The target is a GNAT-family acetyltransferase from Rhodobacterales. Its site is a patchwork of helix, strand and loop, with both nonpolar and charged side chains.

Target sequence: MIPSLTTDRLHLVPPSLAHLPAERAFFASERSSFVGGPAPRHKAWRVIALHLGHWQILGFGMWAAIERDTGTPVGLVGLWGPEPWPMPELAYHLYEGAEGCGYATEAGRAVLNFARDRLGMTELASMIDPANAASQSVARRLGAQNTGTEFRADPEGKPVEIWRHDLTGERP

Starting 80-residue minibinder: SNHDIIYLLGSLPYQLTKEQQKKFKEVMKEFYKEVQELGIEKLSLEELLEKFEETVDNSGVEGELAEKFKEAMRKIIKEQ

Co-folded model of the target and the binder:
Amino acid sequence: MIPSLTTDRLHLVPPSLAHLPAERAFFASERSSFVGGPAPRHKAWRVIALHLGHWQILGFGMWAAIERDTGTPVGLVGLWGPEPWPMPELAYHLYEGAEGCGYATEAGRAVLNFARDRLGMTELASMIDPANAASQSVARRLGAQNTGTEFRADPEGKPVEIWRHDLTGERP
Amino acid sequence: SNHDIIYLLGSLPYQLTKEQQKKFKEVMKEFYKEVQELGIEKLSLEELLEKFEETVDNSGVEGELAEKFKEAMRKIIKEQ
């Protein structure tokens, strides 16, 4: 069973087909370019199934982030570590209108605490394109450090940089 | 479940203008507050629809936009 998390403004809940329309809109838009989109209409269903499978295989995964006050889905946030990732990463994508509100940092902090306290993890990555200034800012606010090490999920693809979250210290 | 219906409805803003999104979020905030107080999963589908339509009516949203919000909910409930 996938656990739920709660923050000041968000519920992080198990992904389900109830989140399909929001995920479909995201993958139809150019905003999905960093996560393999834009993509055909059927992609979003497969993404939701993939995240549920990731949870079943690994015992951790991505949550749907929901505004507590409105019930509005604002994105996916969580732990992502499919092959060939060298370690799990804190990953997220936010939907249109949810950016610039501090949601990625707020949800990311809850996920880091969960990884440390419930999963016993001592570190996590974030895999960040050097051109993605917004994700770099979130990583810095969460206390991650850019290692300068590159990672390629696809040998012929563009590299990203590994940022490291140290989970052995006191909570931020 | 009734949480799933609310999440489906909460995805409507991604098809709206920014002005319409602001109005819809205000409606959803009041609706969600009320149904949480009543116990979301204790309500029948008809009660859930009735509460949503009442919230739209009380919101000051009028005309085609109000009907668009209500029809979105009716469609979701019909497909259950």
């Amino acid at each position: 069973m996938i656990p739920s998390l709660t923050t000041d403004r968000l519920h992080l809940v198990p992904p389900s087909l109830a989140h399909l329309p929001a995920e479909r809109a995201f993958f139809a838009s150019e905003r999905s370019s960093f996560v393999g989109g834009p993509a055909p209409r059927h992609k979003a269903w497969r993404v939701i199934a993939l995240h549920l499978g990731h949870w079943q295989i690994l015992g951790f995964g991505m949550w749907a982030a929901i505004e507590r006050d409105t019930g509005t889905p604002v994105g996916l946030v969580g732990l992502w570590g499919p092959e060939p990732w060298p370690m799990p990463e804190l990953a997220y994508h936010l939907y249109e209108g949810a950016e610039g509100c501090g949601y990625a940092t707020e949800a990311g902090r809850a996920v880091l605490n969960f990884a440390r306290d419930r999963l016993g993890m001592t570190e996590l990555a974030s895999m960040i394109d050097p051109a993605n200034a917004a994700s770099q800012s979130v990583a810095r606010r969460l206390g991650a450090q850019n290692t300068g090490t590159e990672f390629r999920a696809d040998p012929e693809g563009k590299p990203v940089e590994i940022w490291r979250h140290d989970l052995t210290g006191e909570r931020p | 479940s009734n949480h799933d219906i609310i999440y489906l409805l909460g995805s409507l803003p991604y098809q709206l203008t920014k002005e319409q999104q602001k109005k819809f979020k205000e409606v959803m905030k009041e609706f969600y507050k009320e149904v949480q107080e009543l116990g979301i999963e204790k309500l029948s589908l008809e009660e859930l629809l009735e509460k949503f339509e009442e919230t739209v009516d009380n919101s000051g949203v009028e005309g085609e936009l109000a009907e668009k919000f209500k029809e979105a909910m009716r469609k979701i409930i019909k497909e259950q």

Every structure and binding outcome here comes from computation, not experiment. Each mutant edits binder residues in the running best, initially the starting design.

Problem: What follows from changing leucine 8 to phenylalanine and lysine 25 to arginine?

Solution: The predicted effect is neutral, so neither edit is kept. Neither this mutant nor the starting design can be placed reliably on the target, leaving no contacts to compare.

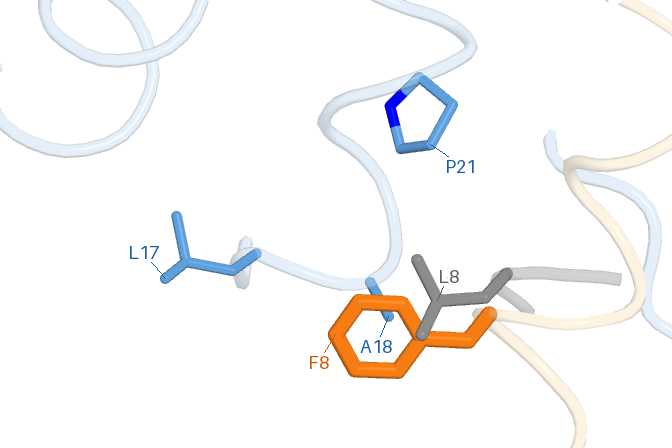
Leucine 8 to phenylalanine, with the old side chain gray, the new one orange, and target Leu17, Ala18 and Pro21 blue. Dashes in these pictures mark polar contacts in a single prediction; the text counts only contacts that most of the models share.

Problem: How does lysine 25 to arginine fare with methionine 28 to glutamine?

Solution: The predicted effect is positive, and both edits carry forward. A defined pose appears: on the binder's second helix, Arg25 forms a salt bridge with target Glu67, while Gln28 rests against target Thr70 and hydrogen-bonds to its backbone and to Thr72. An amide plausibly suits this polar loop better than methionine, though neither edit can be credited alone.

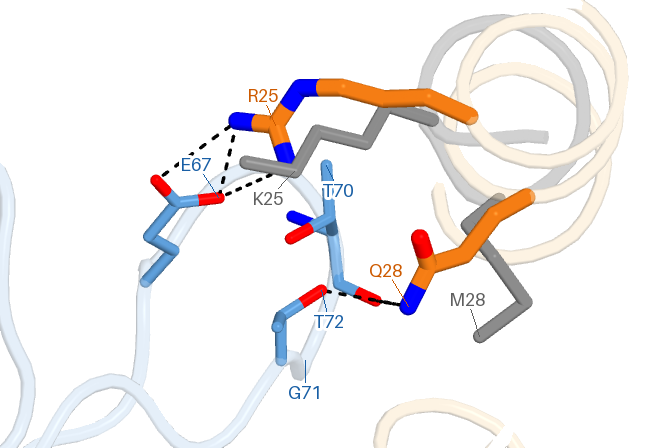
Methionine 28 to glutamine and lysine 25 to arginine, beside target Glu67, Thr70 and Thr72.

Problem: What about arginine 25 to leucine and lysine 29 to glutamine?

Solution: The predicted effect is strongly negative. Binder Arg25 and Lys29 pair with target Glu67 and Asp69 in the running best. Neutral replacements cannot form those salt bridges, which may explain why the pose becomes uncertain.

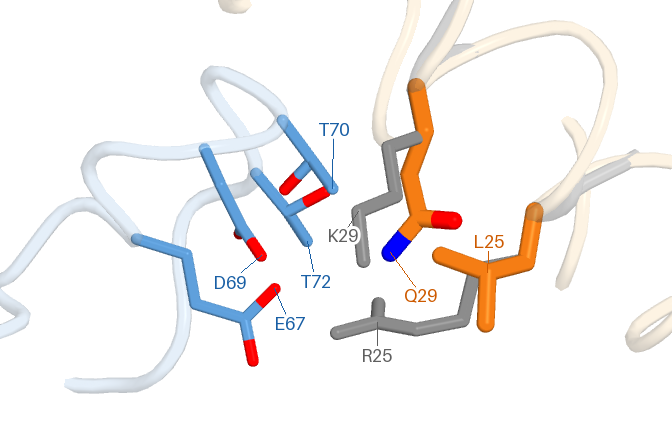
Arginine 25 to leucine and lysine 29 to glutamine, overlaid on the earlier pose near target Glu67, Asp69 and Thr70.

Problem: What do tyrosine 7 to leucine and tyrosine 32 to isoleucine do?

Solution: They have a large negative predicted effect, and no dependable pose remains. Binder Tyr7 ordinarily lies against target Val13, Ala18, His19 and Ile66, and binder Tyr32 along the target's Arg68 to Gly71 loop. Smaller, branched side chains probably cover these surfaces less well.

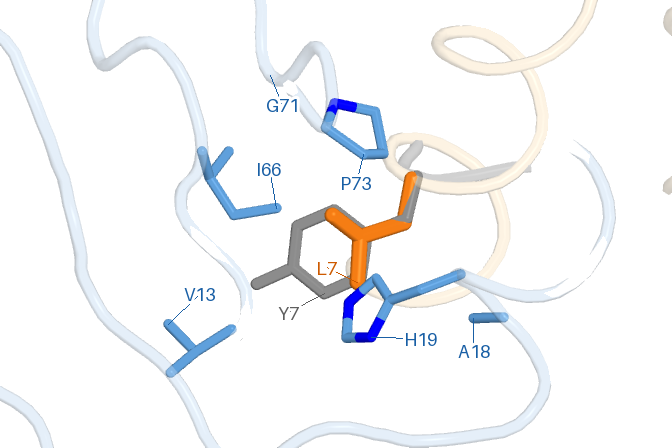
Tyrosine 7 to leucine, overlaid on the earlier pose among target Val13, Ala18, His19 and Ile66.

Problem: How does the binder respond to glycine 10 to asparagine and tyrosine 14 to tryptophan?

Solution: The prediction is sharply negative, with the placement unresolved. In the running best, Gly10 grazes target Thr72 and Pro73, while binder Tyr14 meets target Ala22, Ala25 and Tyr95 and hydrogen-bonds to the Pro73 backbone. Crowding or the missing hydroxyl could be responsible.

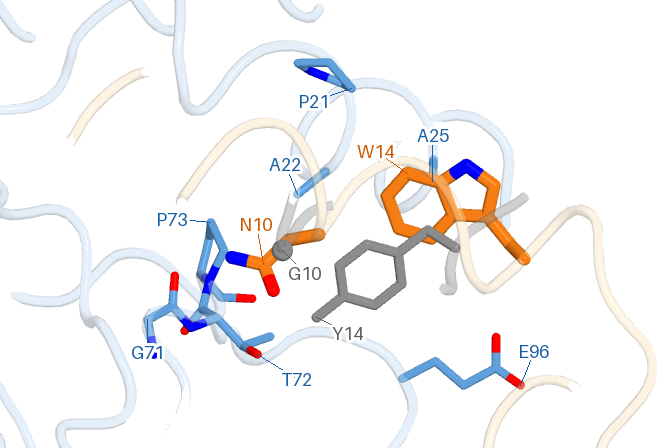
Glycine 10 to asparagine and tyrosine 14 to tryptophan, overlaid on the earlier pose near target Ala22, Thr72 and Pro73.

Problem: What comes of lysine 68 to leucine and phenylalanine 69 to leucine?

Solution: The predicted effect is positive, making this the running best. Neither position, on the binder's fourth helix, holds a target contact before or after. Elsewhere, binder Gln28 loses its hydrogen bond to the target's Thr70 backbone, and binder Lys29 its salt bridge to target Asp69. The contacts do not explain the gain.

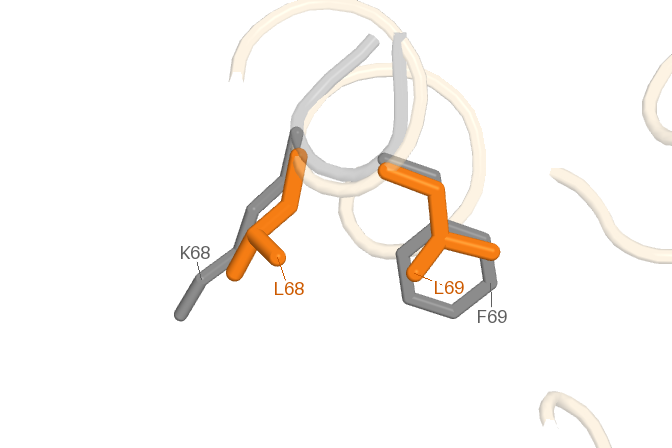
Lysine 68 to leucine and phenylalanine 69 to leucine, with no target residue near enough to draw.

Problem: What happens with arginine 25 to histidine and lysine 29 to tyrosine?

Solution: A strongly negative effect is predicted, without a reliable pose. Histidine, shorter and mostly uncharged, is probably a poor substitute in the salt bridge to target Glu67. Tyrosine may also fit badly where binder Lys29 meets target Thr70.

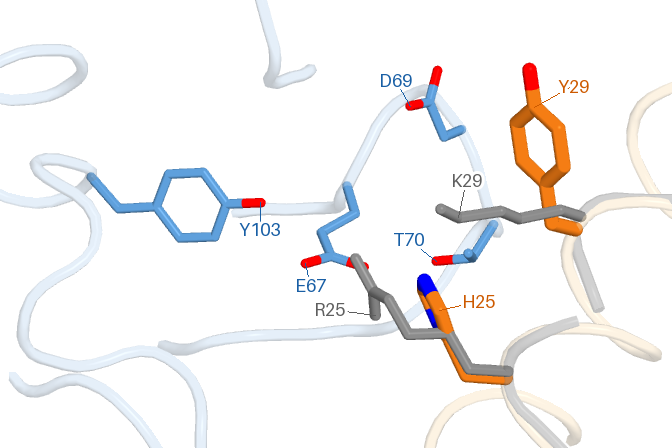
Arginine 25 to histidine and lysine 29 to tyrosine, overlaid on the earlier pose near target Glu67, Asp69 and Thr70.

Problem: Where do tyrosine 14 to asparagine and arginine 25 to alanine lead?

Solution: The predicted effect is very negative, and the binder's position becomes unclear. The edits remove a ring that touches target Ala22, Ala25, Tyr95 and Glu96, and the charge facing target Glu67, probably weakening two anchors at once.

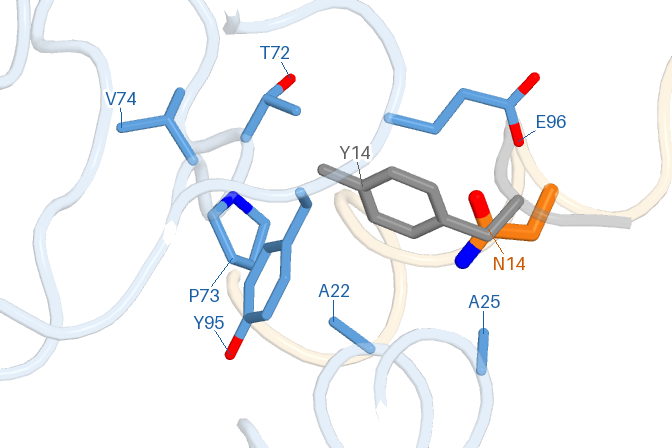
Tyrosine 14 to asparagine, among target Ala22, Ala25, Pro73, Tyr95 and Glu96.

Problem: How do lysine 29 to glutamate and tyrosine 32 to arginine fare?

Solution: Their predicted effect is heavily negative, with no trustworthy pose. Both original residues lean on the target's Arg68 to Gly71 loop. Glutamate may be repelled by target Asp69, while arginine lacks tyrosine's broad ring.

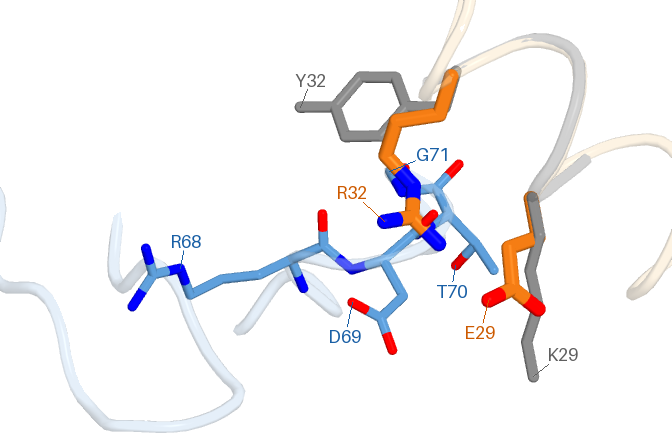
Lysine 29 to glutamate and tyrosine 32 to arginine, overlaid on the earlier pose along target Arg68 to Gly71.

Problem: What about leucine 8 to phenylalanine with tyrosine 32 to leucine?

Solution: The effect is predicted to be strongly negative, and the mutant cannot be confidently placed. Phenylalanine may crowd target Ala18 and Pro21, where binder Leu8 sits, and leucine may cover too little of the target loop beneath binder Tyr32.

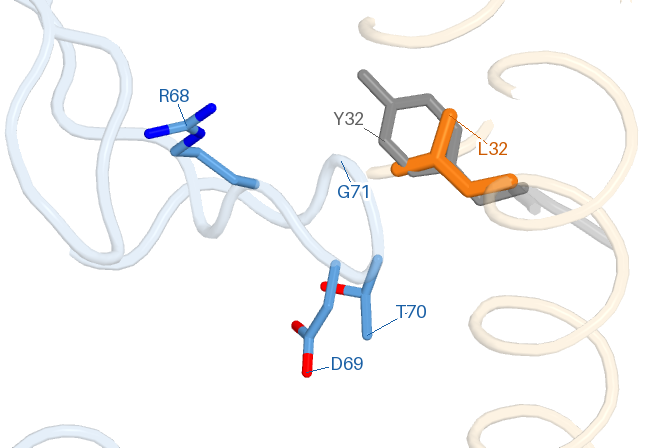
Tyrosine 32 to leucine, beside target Arg68, Asp69, Thr70 and Gly71.

Problem: What follows from proline 13 to isoleucine and glutamine 21 to arginine?

Solution: The predicted effect is strongly positive, and both edits join the running best. Neither old residue has a lasting target contact. Now binder Arg21 forms a salt bridge with target Glu96, and binder Ile13 brushes target Thr72. Binder Tyr7 also reaches target Pro73, while binder Ser11 and Tyr14 lose touch with target Pro21 and Ala25, respectively. The added charge pair may help, as may removing a proline from the first helix, but their shares cannot be separated.

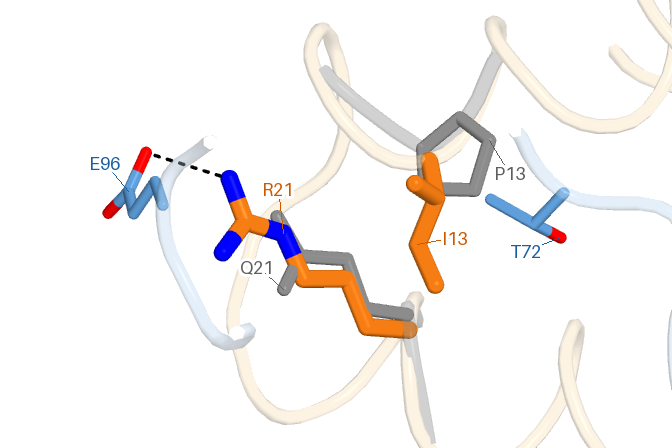
Proline 13 to isoleucine and glutamine 21 to arginine, with target Thr72 and Glu96.

Problem: What do glutamine 36 to lysine and glycine 63 to serine do?

Solution: The predicted effect is about neutral, and the running best stands. Binder Lys36 gains a hydrogen bond to the target's Arg68 backbone, where glutamine has no persistent contact, while binder loop position 63 stays unengaged. An extra hydrogen bond need not improve a design.

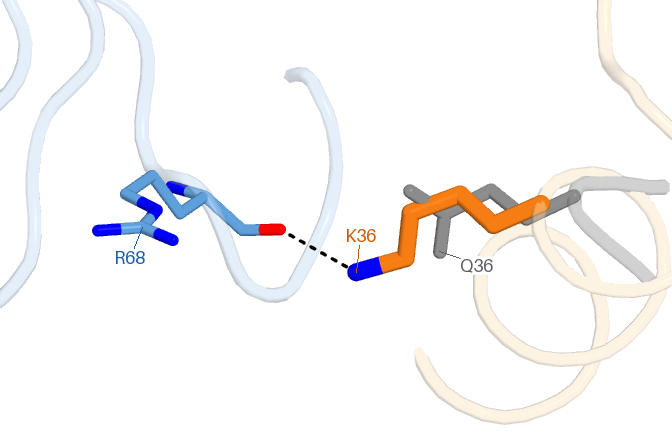
Glutamine 36 to lysine, next to target Arg68.

Problem: How does aspartate 4 to alanine fare with arginine 25 to tryptophan?

Solution: A large negative effect is predicted, with an unsettled pose. Binder Asp4 touches target Ala18 in the running best, so trimming it may matter. Tryptophan, meanwhile, has no charge to offer target Glu67.

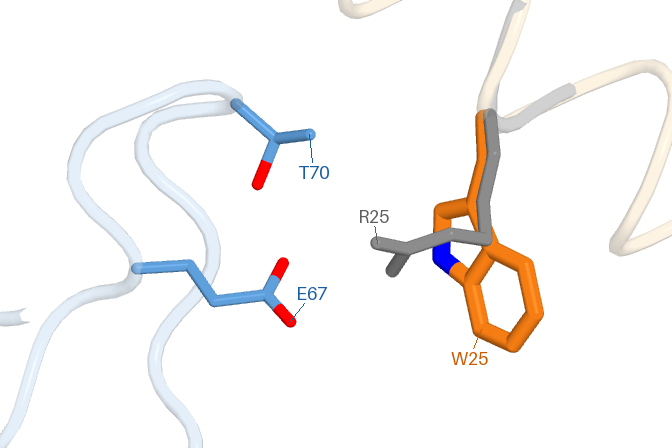
Arginine 25 to tryptophan, overlaid on the earlier pose near target Glu67 and Thr70.

Problem: What comes of leucine 8 to glutamine and tyrosine 14 to asparagine?

Solution: The predicted effect is strongly negative, although a pose survives. Binder Gln8 only skims target Ala18 and loses Pro21. Binder Asn14 meets target Ala25 but gives up Ala22, Tyr95 and the Pro73 backbone hydrogen bond. New packing of binder Ser11 and Arg21 against target Pro21 and Glu96, respectively, apparently cannot compensate.

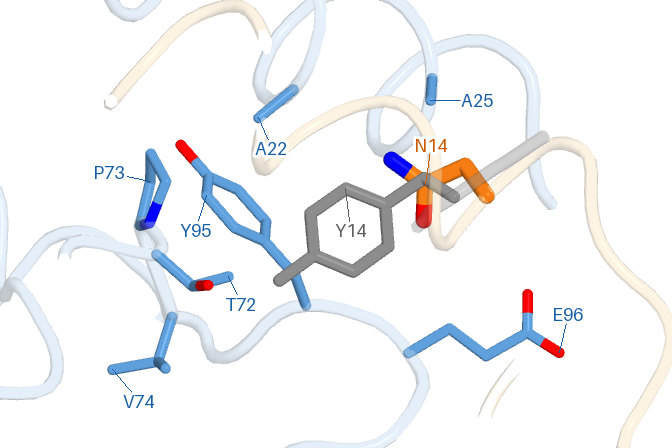
Tyrosine 14 to asparagine, near target Ala22, Ala25, Pro73 and Tyr95.

Problem: What happens with isoleucine 6 to asparagine and tyrosine 32 to tryptophan?

Solution: The prediction is sharply negative. Binder Asn6 trades packing against target Gly71 for a hydrogen bond to the Thr70 backbone. Binder Trp32 still covers target Asp69 to Gly71 and hydrogen-bonds to the Arg68 backbone. These contacts do not readily explain the drop, though burying a polar amide may be costly.

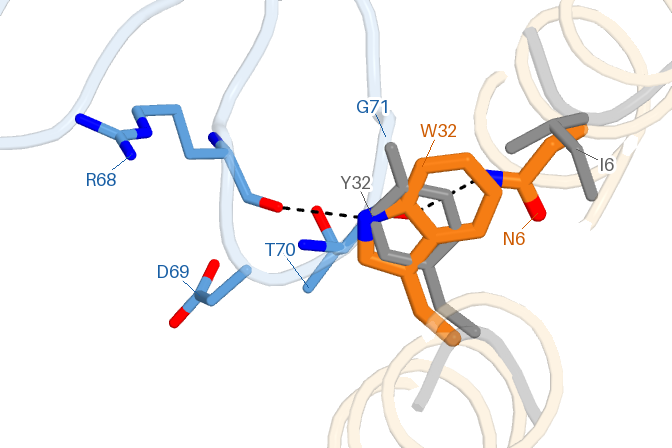
Isoleucine 6 to asparagine and tyrosine 32 to tryptophan, along target Arg68 to Gly71.

Problem: Where do serine 11 to phenylalanine and arginine 25 to histidine lead?

Solution: Their predicted effect is very negative, leaving no clear pose. The binder's small Ser11 sits against target Ala22, where a ring may not fit, and histidine again replaces the partner of target Glu67.

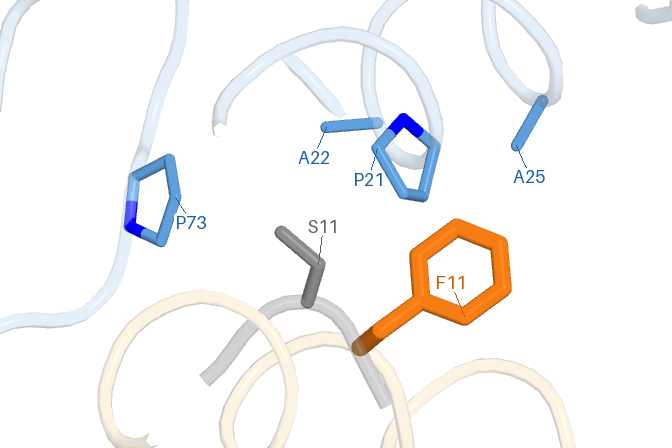
Serine 11 to phenylalanine, among target Pro21, Ala22, Ala25 and Pro73.

Problem: What about leucine 8 to tyrosine and arginine 25 to phenylalanine?

Solution: The predicted effect is strongly negative. Binder Tyr8 keeps target Ala18 and Pro21 and adds a backbone-to-backbone hydrogen bond with Ala18, but binder Phe25 rests on target Thr70 instead of pairing with Glu67. Binder Ser11 gains contacts, while binder Tyr7 leaves target Ala18 and His19 for Gly71, which binder Ile6 loses. The missing salt bridge and this rearrangement may outweigh the gains.

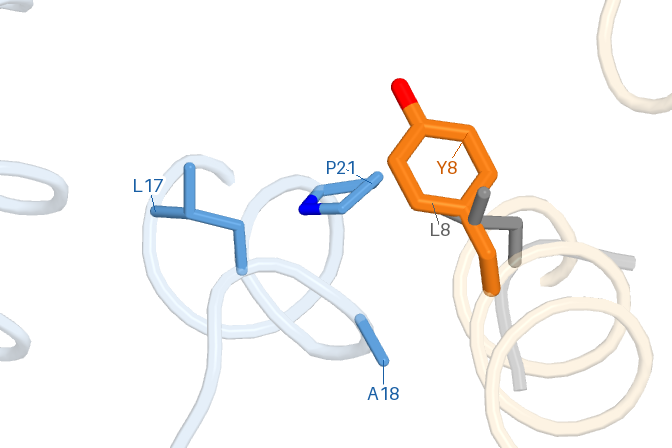
Leucine 8 to tyrosine, beside target Leu17, Ala18 and Pro21.

Problem: How do leucine 8 to phenylalanine and arginine 21 to histidine fare?

Solution: A large negative effect is predicted. Binder Phe8 retains target Ala18 and Pro21, but binder His21 loses the salt bridge to target Glu96. Binder Tyr7 also parts from target His19 and Pro73, although binder Lys29 regains its bridge to target Asp69. Lost charge, added bulk or both could be responsible.

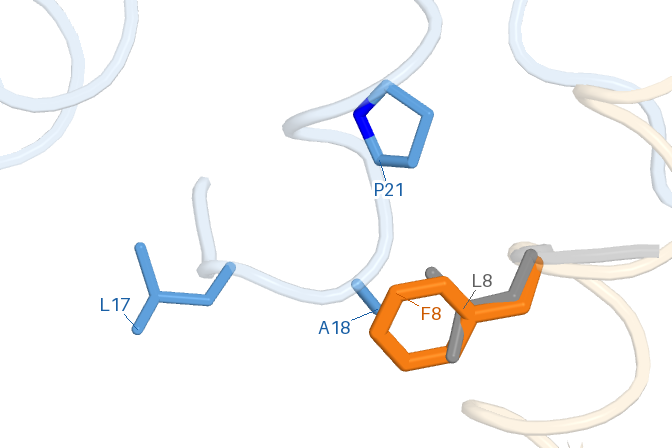
Leucine 8 to phenylalanine, beside target Leu17, Ala18 and Pro21.

The overall best, predicted to be far better than the start, carries proline 13 to isoleucine, glutamine 21 to arginine, lysine 25 to arginine, methionine 28 to glutamine, lysine 68 to leucine and phenylalanine 69 to leucine.

Final sequence: SNHDIIYLLGSLIYQLTKEQRKKFREVQKEFYKEVQELGIEKLSLEELLEKFEETVDNSGVEGELAELLKEAMRKIIKEQ

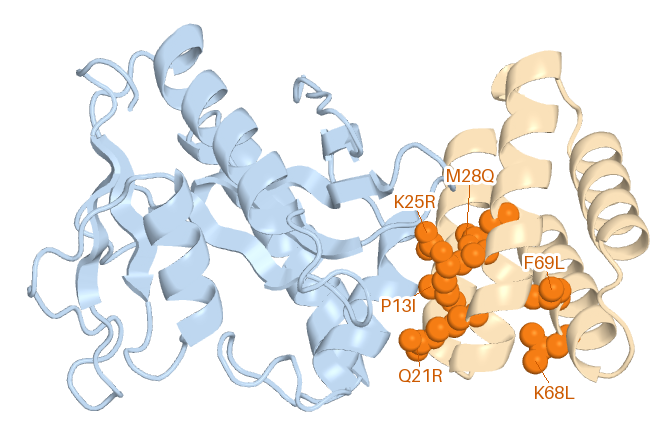
The final complex, with the target pale blue, the binder pale orange and side chains that differ from the start as orange spheres.

The predictions favor a binder that grips this target with two helices, though paired edits make each position's preference an inference. On the first helix, they favor tyrosine at 7, against target Ala18, His19, Ile66 and Pro73, and at 14, against target Ala22 and Tyr95 with a hydrogen bond to the Pro73 backbone. The binder's aliphatic Ile6 and Leu8, small Ser11 and Asp4 complete that face.

On the second helix, they favor arginines at 21 and 25 for target Glu96 and Glu67. Binder Gln28 offers a polar partner to target Thr72 and joins binder Lys29 against target Thr70, while the ring of binder Tyr32 covers the target's Arg68 to Gly71 loop. Binder Ile13, Leu68 and Leu69 accompany predicted gains despite little or no target contact.

The predictions disfavor designs that lose either arginine, replace any of these three tyrosines even with tryptophan, enlarge binder position 8 or 11, or put polar amides at 6 or 8.